The target was a bacterial glutathione S-transferase: MKLWHCGGARSLRPLWALEELGLAYDLEVLPFPPRLLDKDFLKVNALGTVPYFTDGDTTLTESVAICQYLVDRYPSDGLGLAPGHPDYGDYLNWLHQADATLTFPQTIYLRYTAFEPAPEKLAVAKDYAKWFLARLRRLDAFLEERDYLVADRFTVADIAVGYALYLGRVLRLDDRYQPQTAAYLDRLLARPAFQRADARAPGFNPFPEGR

The starting design was a 94-residue minibinder: SKDFDEMLQLYKETIKMGLNDDDLIDIAKKIIKILKRDGNKKGVKKAKKYLKELQSGKVNDKERGKIQRGLQYLAFLFLRKDPEFTDAMLDNMT

Predicted starting complex, target first:
Amino acid sequence: MKLWHCGGARSLRPLWALEELGLAYDLEVLPFPPRLLDKDFLKVNALGTVPYFTDGDTTLTESVAICQYLVDRYPSDGLGLAPGHPDYGDYLNWLHQADATLTFPQTIYLRYTAFEPAPEKLAVAKDYAKWFLARLRRLDAFLEERDYLVADRFTVADIAVGYALYLGRVLRLDDRYQPQTAAYLDRLLARPAFQRADARAPGFNPFPEGR
Amino acid sequence: SKDFDEMLQLYKETIKMGLNDDDLIDIAKKIIKILKRDGNKKGVKKAKKYLKELQSGKVNDKERGKIQRGLQYLAFLFLRKDPEFTDAMLDNMT
Repeated sequence: MKLWHCGGARSLRPLWALEELGLAYDLEVLPFPPRLLDKDFLKVNALGTVPYFTDGDTTLTESVAICQYLVDRYPSDGLGLAPGHPDYGDYLNWLHQADATLTFPQTIYLRYTAFEPAPEKLAVAKDYAKWFLARLRRLDAFLEERDYLVADRFTVADIAVGYALYLGRVLRLDDRYQPQTAAYLDRLLARPAFQRADARAPGFNPFPEGR
Repeated sequence: SKDFDEMLQLYKETIKMGLNDDDLIDIAKKIIKILKRDGNKKGVKKAKKYLKELQSGKVNDKERGKIQRGLQYLAFLFLRKDPEFTDAMLDNMT
């Protein structure tokens, strides 16, 4: 199987999952942004985005879909969750909100604070930071009594949501995290598999001199 | 433009792993030339500071990594003025 990856991008989710599972894989580290810096990549993925993942005839582009594919196809002692498990509904809900609810608002914040800053767009950026932080309230309450999101163990739901929180730290929004949520992220990032995945390529720091 | 294409290549170099001091010195000198033509006095000052630190021969691995990310950021600030660059960056952040 093969993964195309840029450091710090959503491709970190499946890379982290591969490391947690101990699977053999080929890794292509691309320069960010790959569409401009490696023109041949458009022949591999017409979207020009990462992640891009192949396993035989299977091709996937959604970071969370890759994580779920891996744990369902390559069974492990508890990184996935079976449909019959009583937490399965919550598992699906965490997986799907990781991108749609938690990651997307942060990309608008990043766009108008780092990539395309303008005084007239600052209010838009601030609104989307508020949107992200407000969506953490359910997670914050949930983590008061739990170490993990489902089944009292680490699963790819934690990888999916963990990356969204990691992105918030890259964006310097983590000073707004509740203590239990900051501690949860610290536990996730302390995992050896995360550290191995993160070390494969340097991430982009949009605010090296502060916000 | 020619400066955009050259800075894009320099940016690509700053994301590589395993760069030594001589690699970063070459990158810093080329970035300085582009930033001078761009009129970016603040960026020139920062890039010259990095160049001086590298030329001292006393930069450890942690400091080298910090300098590399600093040079990467100076290249980024130049490139983001072009929508083609920022649109491509956004493809991978969403």

The site included the target's largely nonpolar stretch from Pro31 to Leu37, the region around Phe115, and a loop carrying Phe204. The binder met it mainly through helices 1, 4 and 5. All structures and binding changes were computed, and none was measured in the laboratory. Each mutant was compared with its parent, the best design up to that point, and only improvements were carried forward.

## Mutant 1: L8F and T94N

Leu8 in helix 1 lay against target Leu36 and Leu37, while the terminal Thr94 touched target Thr107 and hydrogen-bonded through its backbone to target Arg10. Swapping in L8F and T94N gave a far weaker predicted binder. Phe8 kept both contacts, but Asn94 only grazed the target, suggesting that the tail bore the damage.

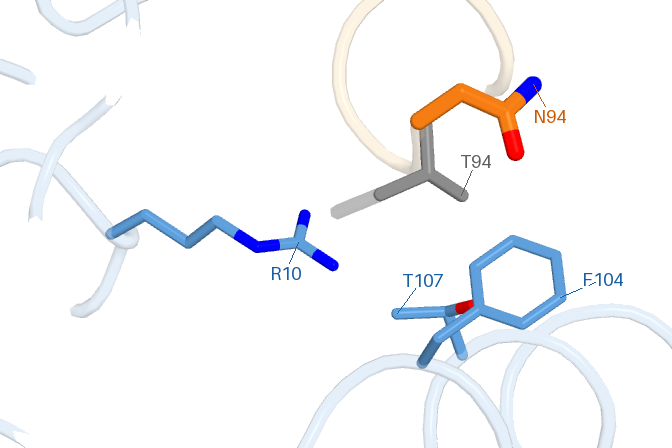
T94N near target Arg10, Phe104 and Thr107, with the old side chain gray, the new one orange and target residues blue. Here and below, any dashes link polar atoms that lie close in one sampled model; the discussion ignores those that don't recur across predictions.

## Mutant 2: A88T and M89Q

In helix 5, Ala88 touched target Pro33 and Leu36, and Met89 sat among target Phe32, Pro33, Phe115 and Phe204. A88T with M89Q was expected to weaken the complex greatly. The mutant could not be placed reliably, so its contacts were unknown. Polar groups plausibly suited these nonpolar surroundings poorly.

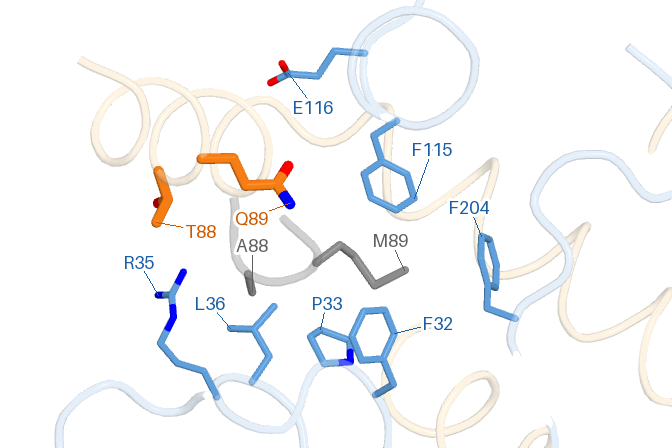
M89Q and A88T laid onto the parent's pose, near target Phe32, Pro33, Leu36, Phe115 and Phe204.

## Mutant 3: I15Q and N92D

Ile15 in helix 1 touched target Pro31, and Asn92 in helix 5 hydrogen-bonded to the backbone of target Val50. In this binder, I15Q with N92D boosted predicted binding, and the mutant became the parent. Asp92 kept that bond, while Gln15 added one to the backbone of target Phe32, a possible source of the gain.

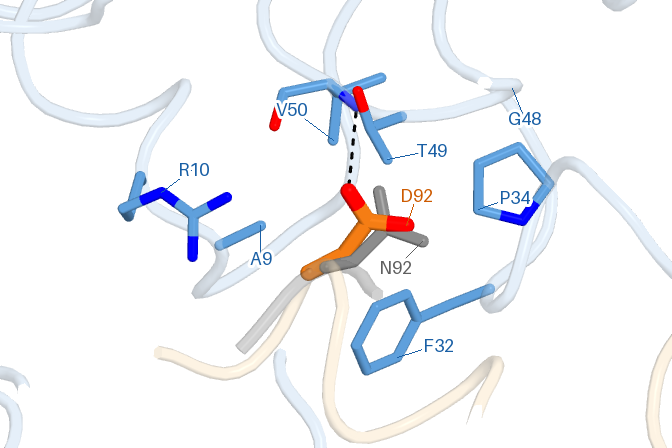
N92D near target Phe32, Pro34, Thr49 and Val50.

## Mutant 4: K46L and R80M

Lys46 in helix 3 formed a salt bridge with target Glu209. Arg80 in helix 4 hydrogen-bonded to the backbone of target Ala114 and touched target Phe115 and Pro117. With K46L and R80M, predicted binding ended up much weaker. Both polar links vanished, and either loss could have been responsible.

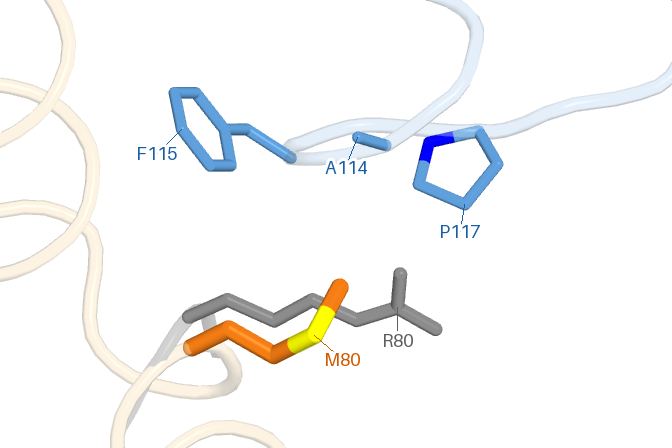
R80M near target Ala114, Phe115 and Pro117.

## Mutant 5: R80W

Here Arg80, the partner of target Ala114, was replaced alone. R80W was expected to weaken the complex severely. Trp80 bonded to the backbone of target Phe115 instead, and several other binder contacts disappeared. The rigid ring apparently could not reproduce arginine's reach and bonding geometry.

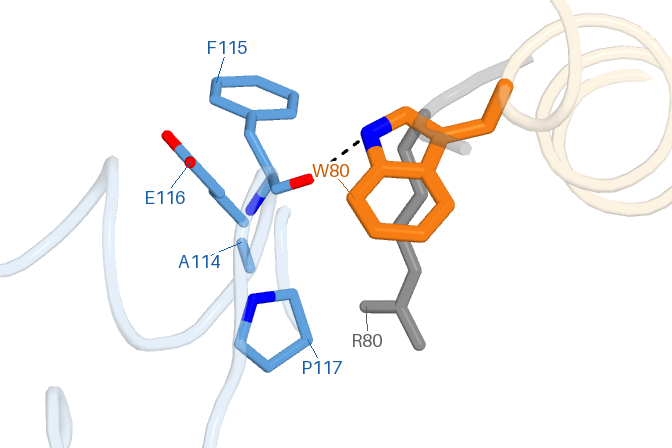
R80W near target Ala114, Phe115, Glu116 and Pro117.

## Mutant 6: L90P

Leu90 in helix 5 rested on target Leu110, Arg111 and Phe115. L90P reduced modelled binding. Of those partners, Pro90 retained only Arg111. Proline lacks a backbone amide hydrogen and may have distorted the helix.

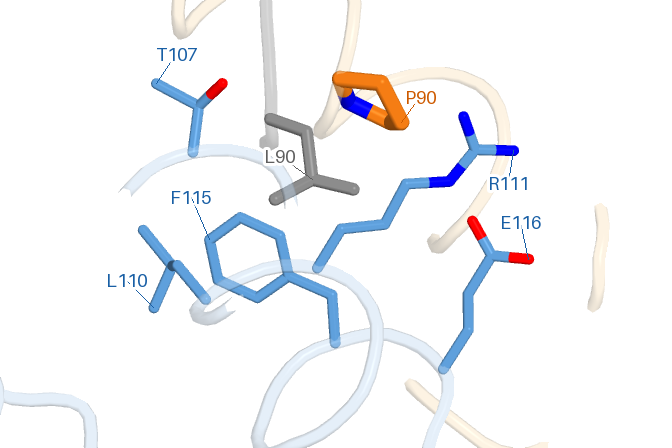
L90P near target Leu110, Arg111 and Phe115.

## Mutant 7: F76L and T86M

Phe76 in helix 4 spanned target Phe115 and Phe204, and Thr86 in helix 5 touched target Phe115 and Glu116. Introducing F76L and T86M produced a weaker predicted binder. Each new side chain reached only target Phe115, so poorer packing at either position was a likely cause.

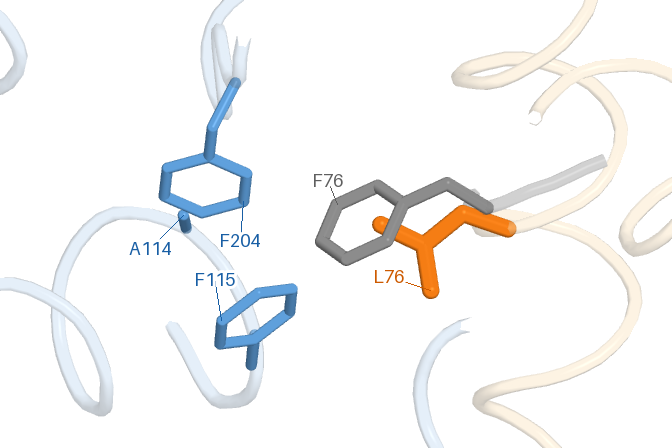
F76L near target Ala114, Phe115 and Phe204.

## Mutant 8: Q72H and L90F

Gln72 in helix 4 just brushed target Phe204, while Leu90 met target Leu110, Arg111 and Phe115. Q72H with L90F was expected to leave binding about unchanged, and the parent was retained. His72 made no lasting contact, and Phe90 kept only target Arg111. Since Pro90 had shed the same contacts, its penalty probably arose from the backbone.

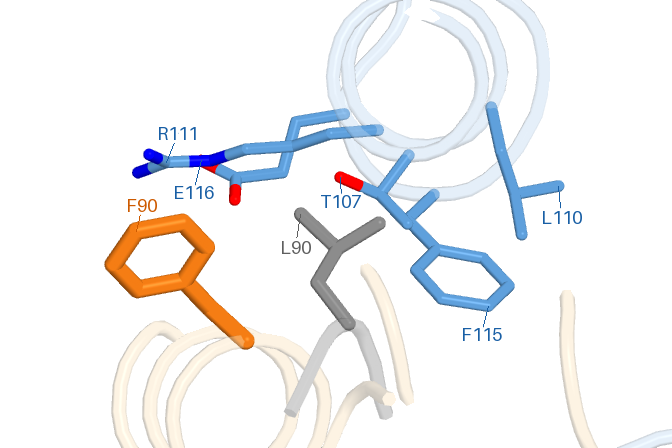
L90F near target Leu110, Arg111 and Phe115.

## Mutant 9: K46S and A88V

Lys46 paired with target Glu209, and Ala88 nestled against target Pro33, Arg35 and Leu36. Together, K46S and A88V lowered predicted affinity. Ser46 lost the salt bridge, whereas Val88 kept its neighbours. The missing charge or valine's poor helix propensity could have explained the decline.

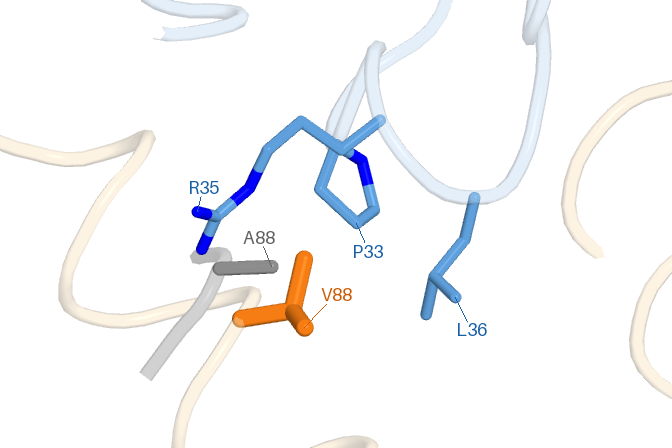
A88V near target Pro33, Arg35 and Leu36.

## Mutant 10: D92N

Asp92 touched target Phe32, Pro34, Thr49 and Val50. Swapping asparagine back in made a stronger predicted binder, which became the parent. Asn92 kept the bond to the backbone of target Val50 but gained no contacts to explain the result. A neutral amide may have been easier to bury. This design differed from the start only by I15Q, which isolated that replacement as beneficial.

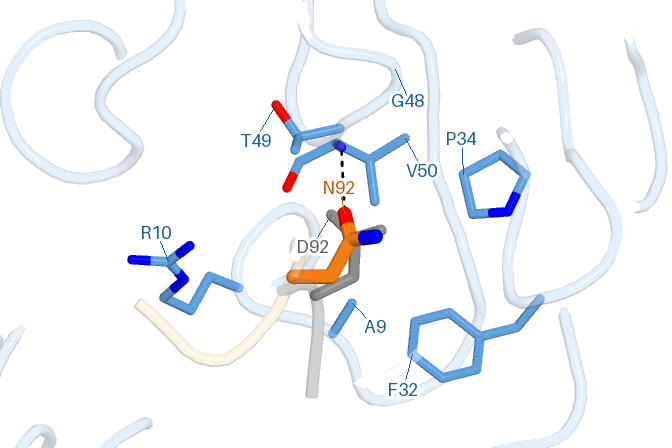
D92N near target Phe32, Pro34, Thr49 and Val50.

## Mutant 11: Y11F and R69E

Tyr11 in helix 1 lay on target Leu37, while Arg69 in helix 4 had no stable target partner. Y11F with R69E was expected to strengthen the complex, and both were carried forward. Phe11 now met target Phe204, and Glu69 hydrogen-bonded to target Asn205 and touched target Pro208. Binder Asp87 also gained a salt bridge to target Arg111. Either replacement could have helped by engaging the target's Phe204 loop.

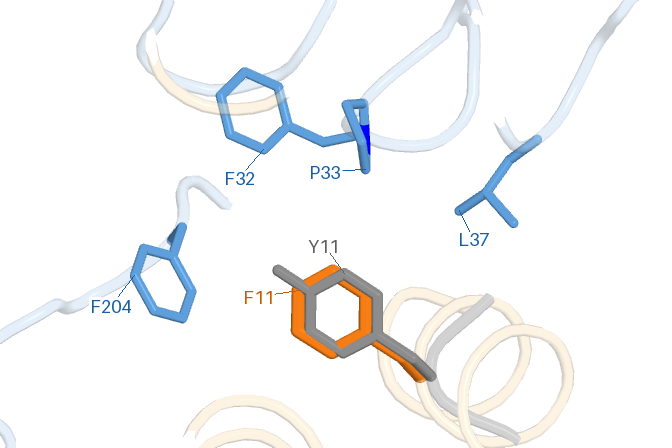
Y11F near target Phe32, Pro33, Leu37 and Phe204.

## Mutant 12: A88L

Ala88 faced target Pro33 and Leu36. In this binder, A88L reduced computed binding. Leu88 added a contact with target Arg35, but binder Asp87 came close to the like-charged target Glu116. The extra bulk may have nudged helix 5 out of place.

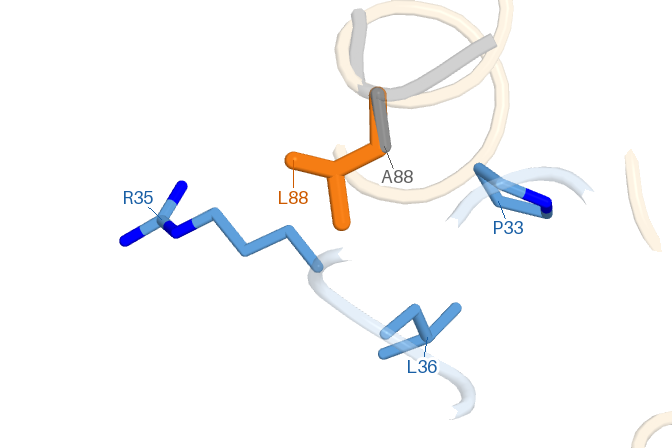
A88L near target Pro33, Arg35 and Leu36.

## Mutant 13: K46E and R80Y

Lys46 and Arg80 still held target Glu209 and Ala114, respectively. With K46E and R80Y, the modelled binder ended up weaker. Glu46 found target Arg211, and binder Lys66 took over target Glu209, but Tyr80 made only glancing contact. The new salt bridges apparently did not offset the losses.

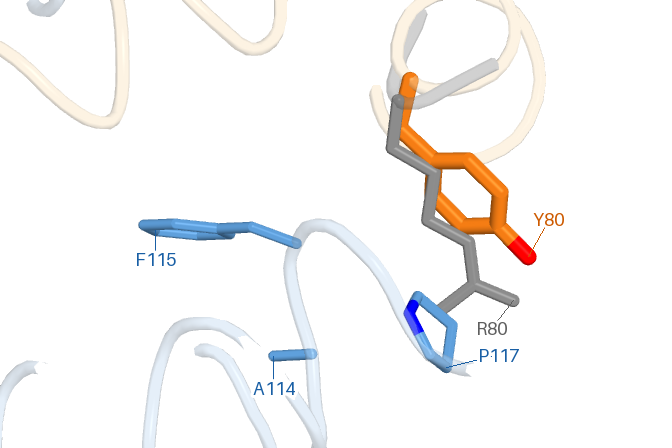
R80Y near target Ala114, Phe115 and Pro117.

## Mutant 14: F85I and M93R

In helix 5, Phe85 covered target Pro33 and Leu36, while Met93 touched target Leu110 and bonded through its backbone to target Thr107. F85I with M93R was expected to loosen the complex. Ile85 lost target Pro33, and Arg93 bonded instead to the backbone of target Gly8, lying against target Leu110 and Phe115. Reduced packing or a charge among nonpolar residues may have been costly.

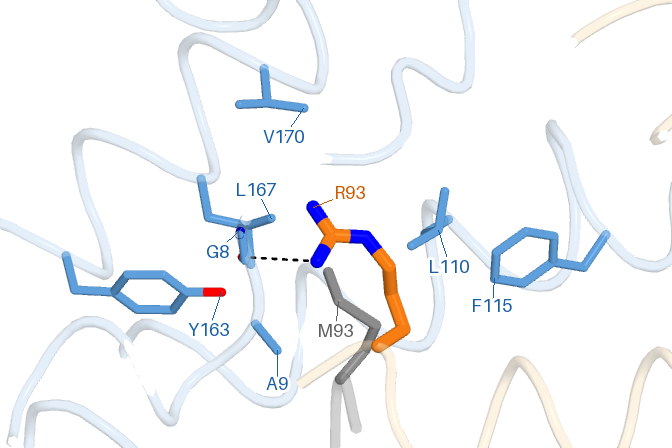
M93R near target Gly8, Leu110 and Phe115.

## Mutant 15: K12F and Y73W

Lys12 in helix 1 touched target Pro31 and Leu37, and Tyr73 in helix 4 rested on target Pro208. K12F with Y73W diminished predicted binding. Phe12 kept the same partners and Trp73 added target Pro206 and Arg211, while contacts shifted elsewhere. These changes offered no clear explanation.

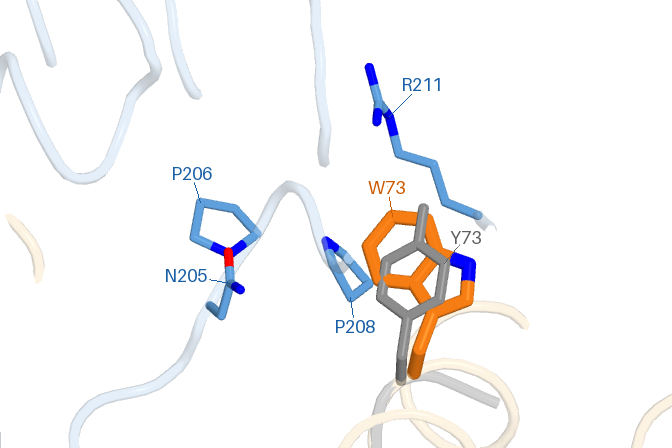
Y73W near target Pro206, Pro208 and Arg211.

## Mutant 16: E84A

Glu84 in helix 5 leaned on target Leu36. With E84A swapped in, the design was predicted to bind much like the parent, which was retained. Ala84 scarcely reached that leucine, suggesting that the contact contributed little.

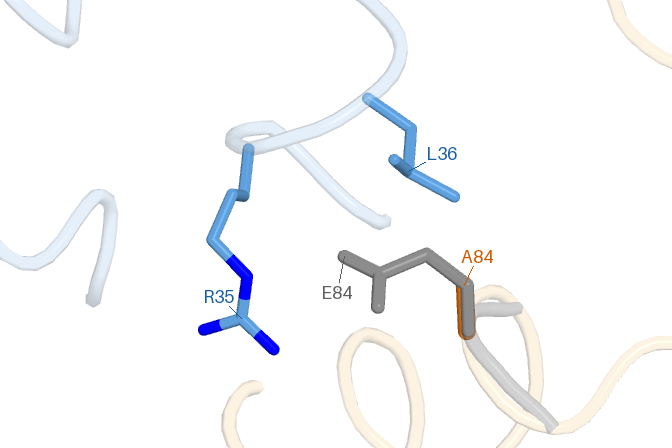
E84A near target Arg35 and Leu36.

## Mutant 17: F76K

Phe76 sat against target Ala114, Phe115 and Phe204. F76K was expected to weaken the complex sharply. Lys76 kept only Phe115 of these and bonded to the backbone of target Pro206. That bond probably could not repay the cost of exchanging a ring for a charge in an aromatic patch.

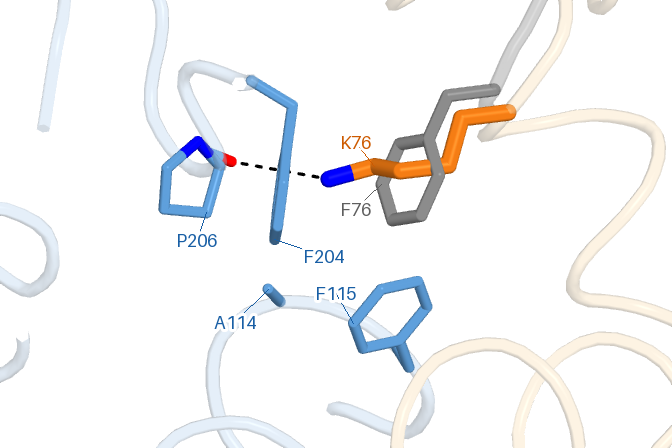
F76K near target Ala114, Phe115, Phe204 and Pro206.

## What the predictions favored

The best design was mutant 11, which carried Y11F, I15Q and R69E and was predicted to bind far better than the start: SKDFDEMLQLFKETQKMGLNDDDLIDIAKKIIKILKRDGNKKGVKKAKKYLKELQSGKVNDKERGKIQEGLQYLAFLFLRKDPEFTDAMLDNMT

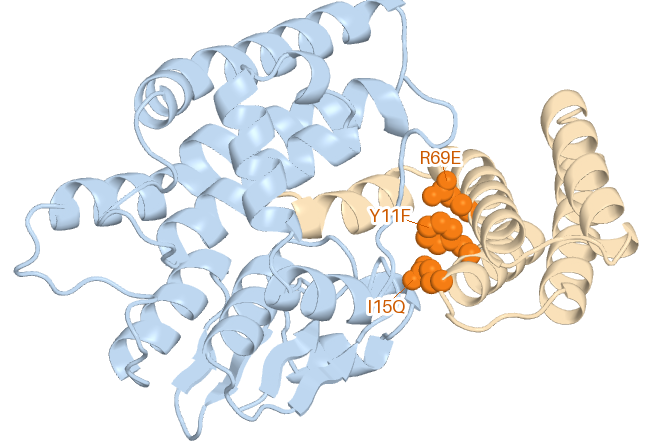
The final complex, with the target pale blue, the binder pale orange and side chains that differ from the start as orange spheres.

The predictions favored a nonpolar core against target Phe32, Pro33, Phe115 and Phe204. Single replacements supported phenylalanine at binder position 76 and a small alanine at 88, while support for Phe85, Met89 and Met93 came only from paired changes.

Around that core, they favored side chains that hydrogen-bonded to the target's backbone: Gln15, Arg80 and a neutral Asn92. Binder Phe11 and Glu69 were favored as a pair. Lys46 and Thr94 appeared worth keeping, although neither was changed alone, and positions 72, 84 and 90 tolerated some variation.

The changes to avoid, by these predictions, were proline within helix 5, bulk at 88, loss of arginine at 80, and charged or polar side chains in the nonpolar core.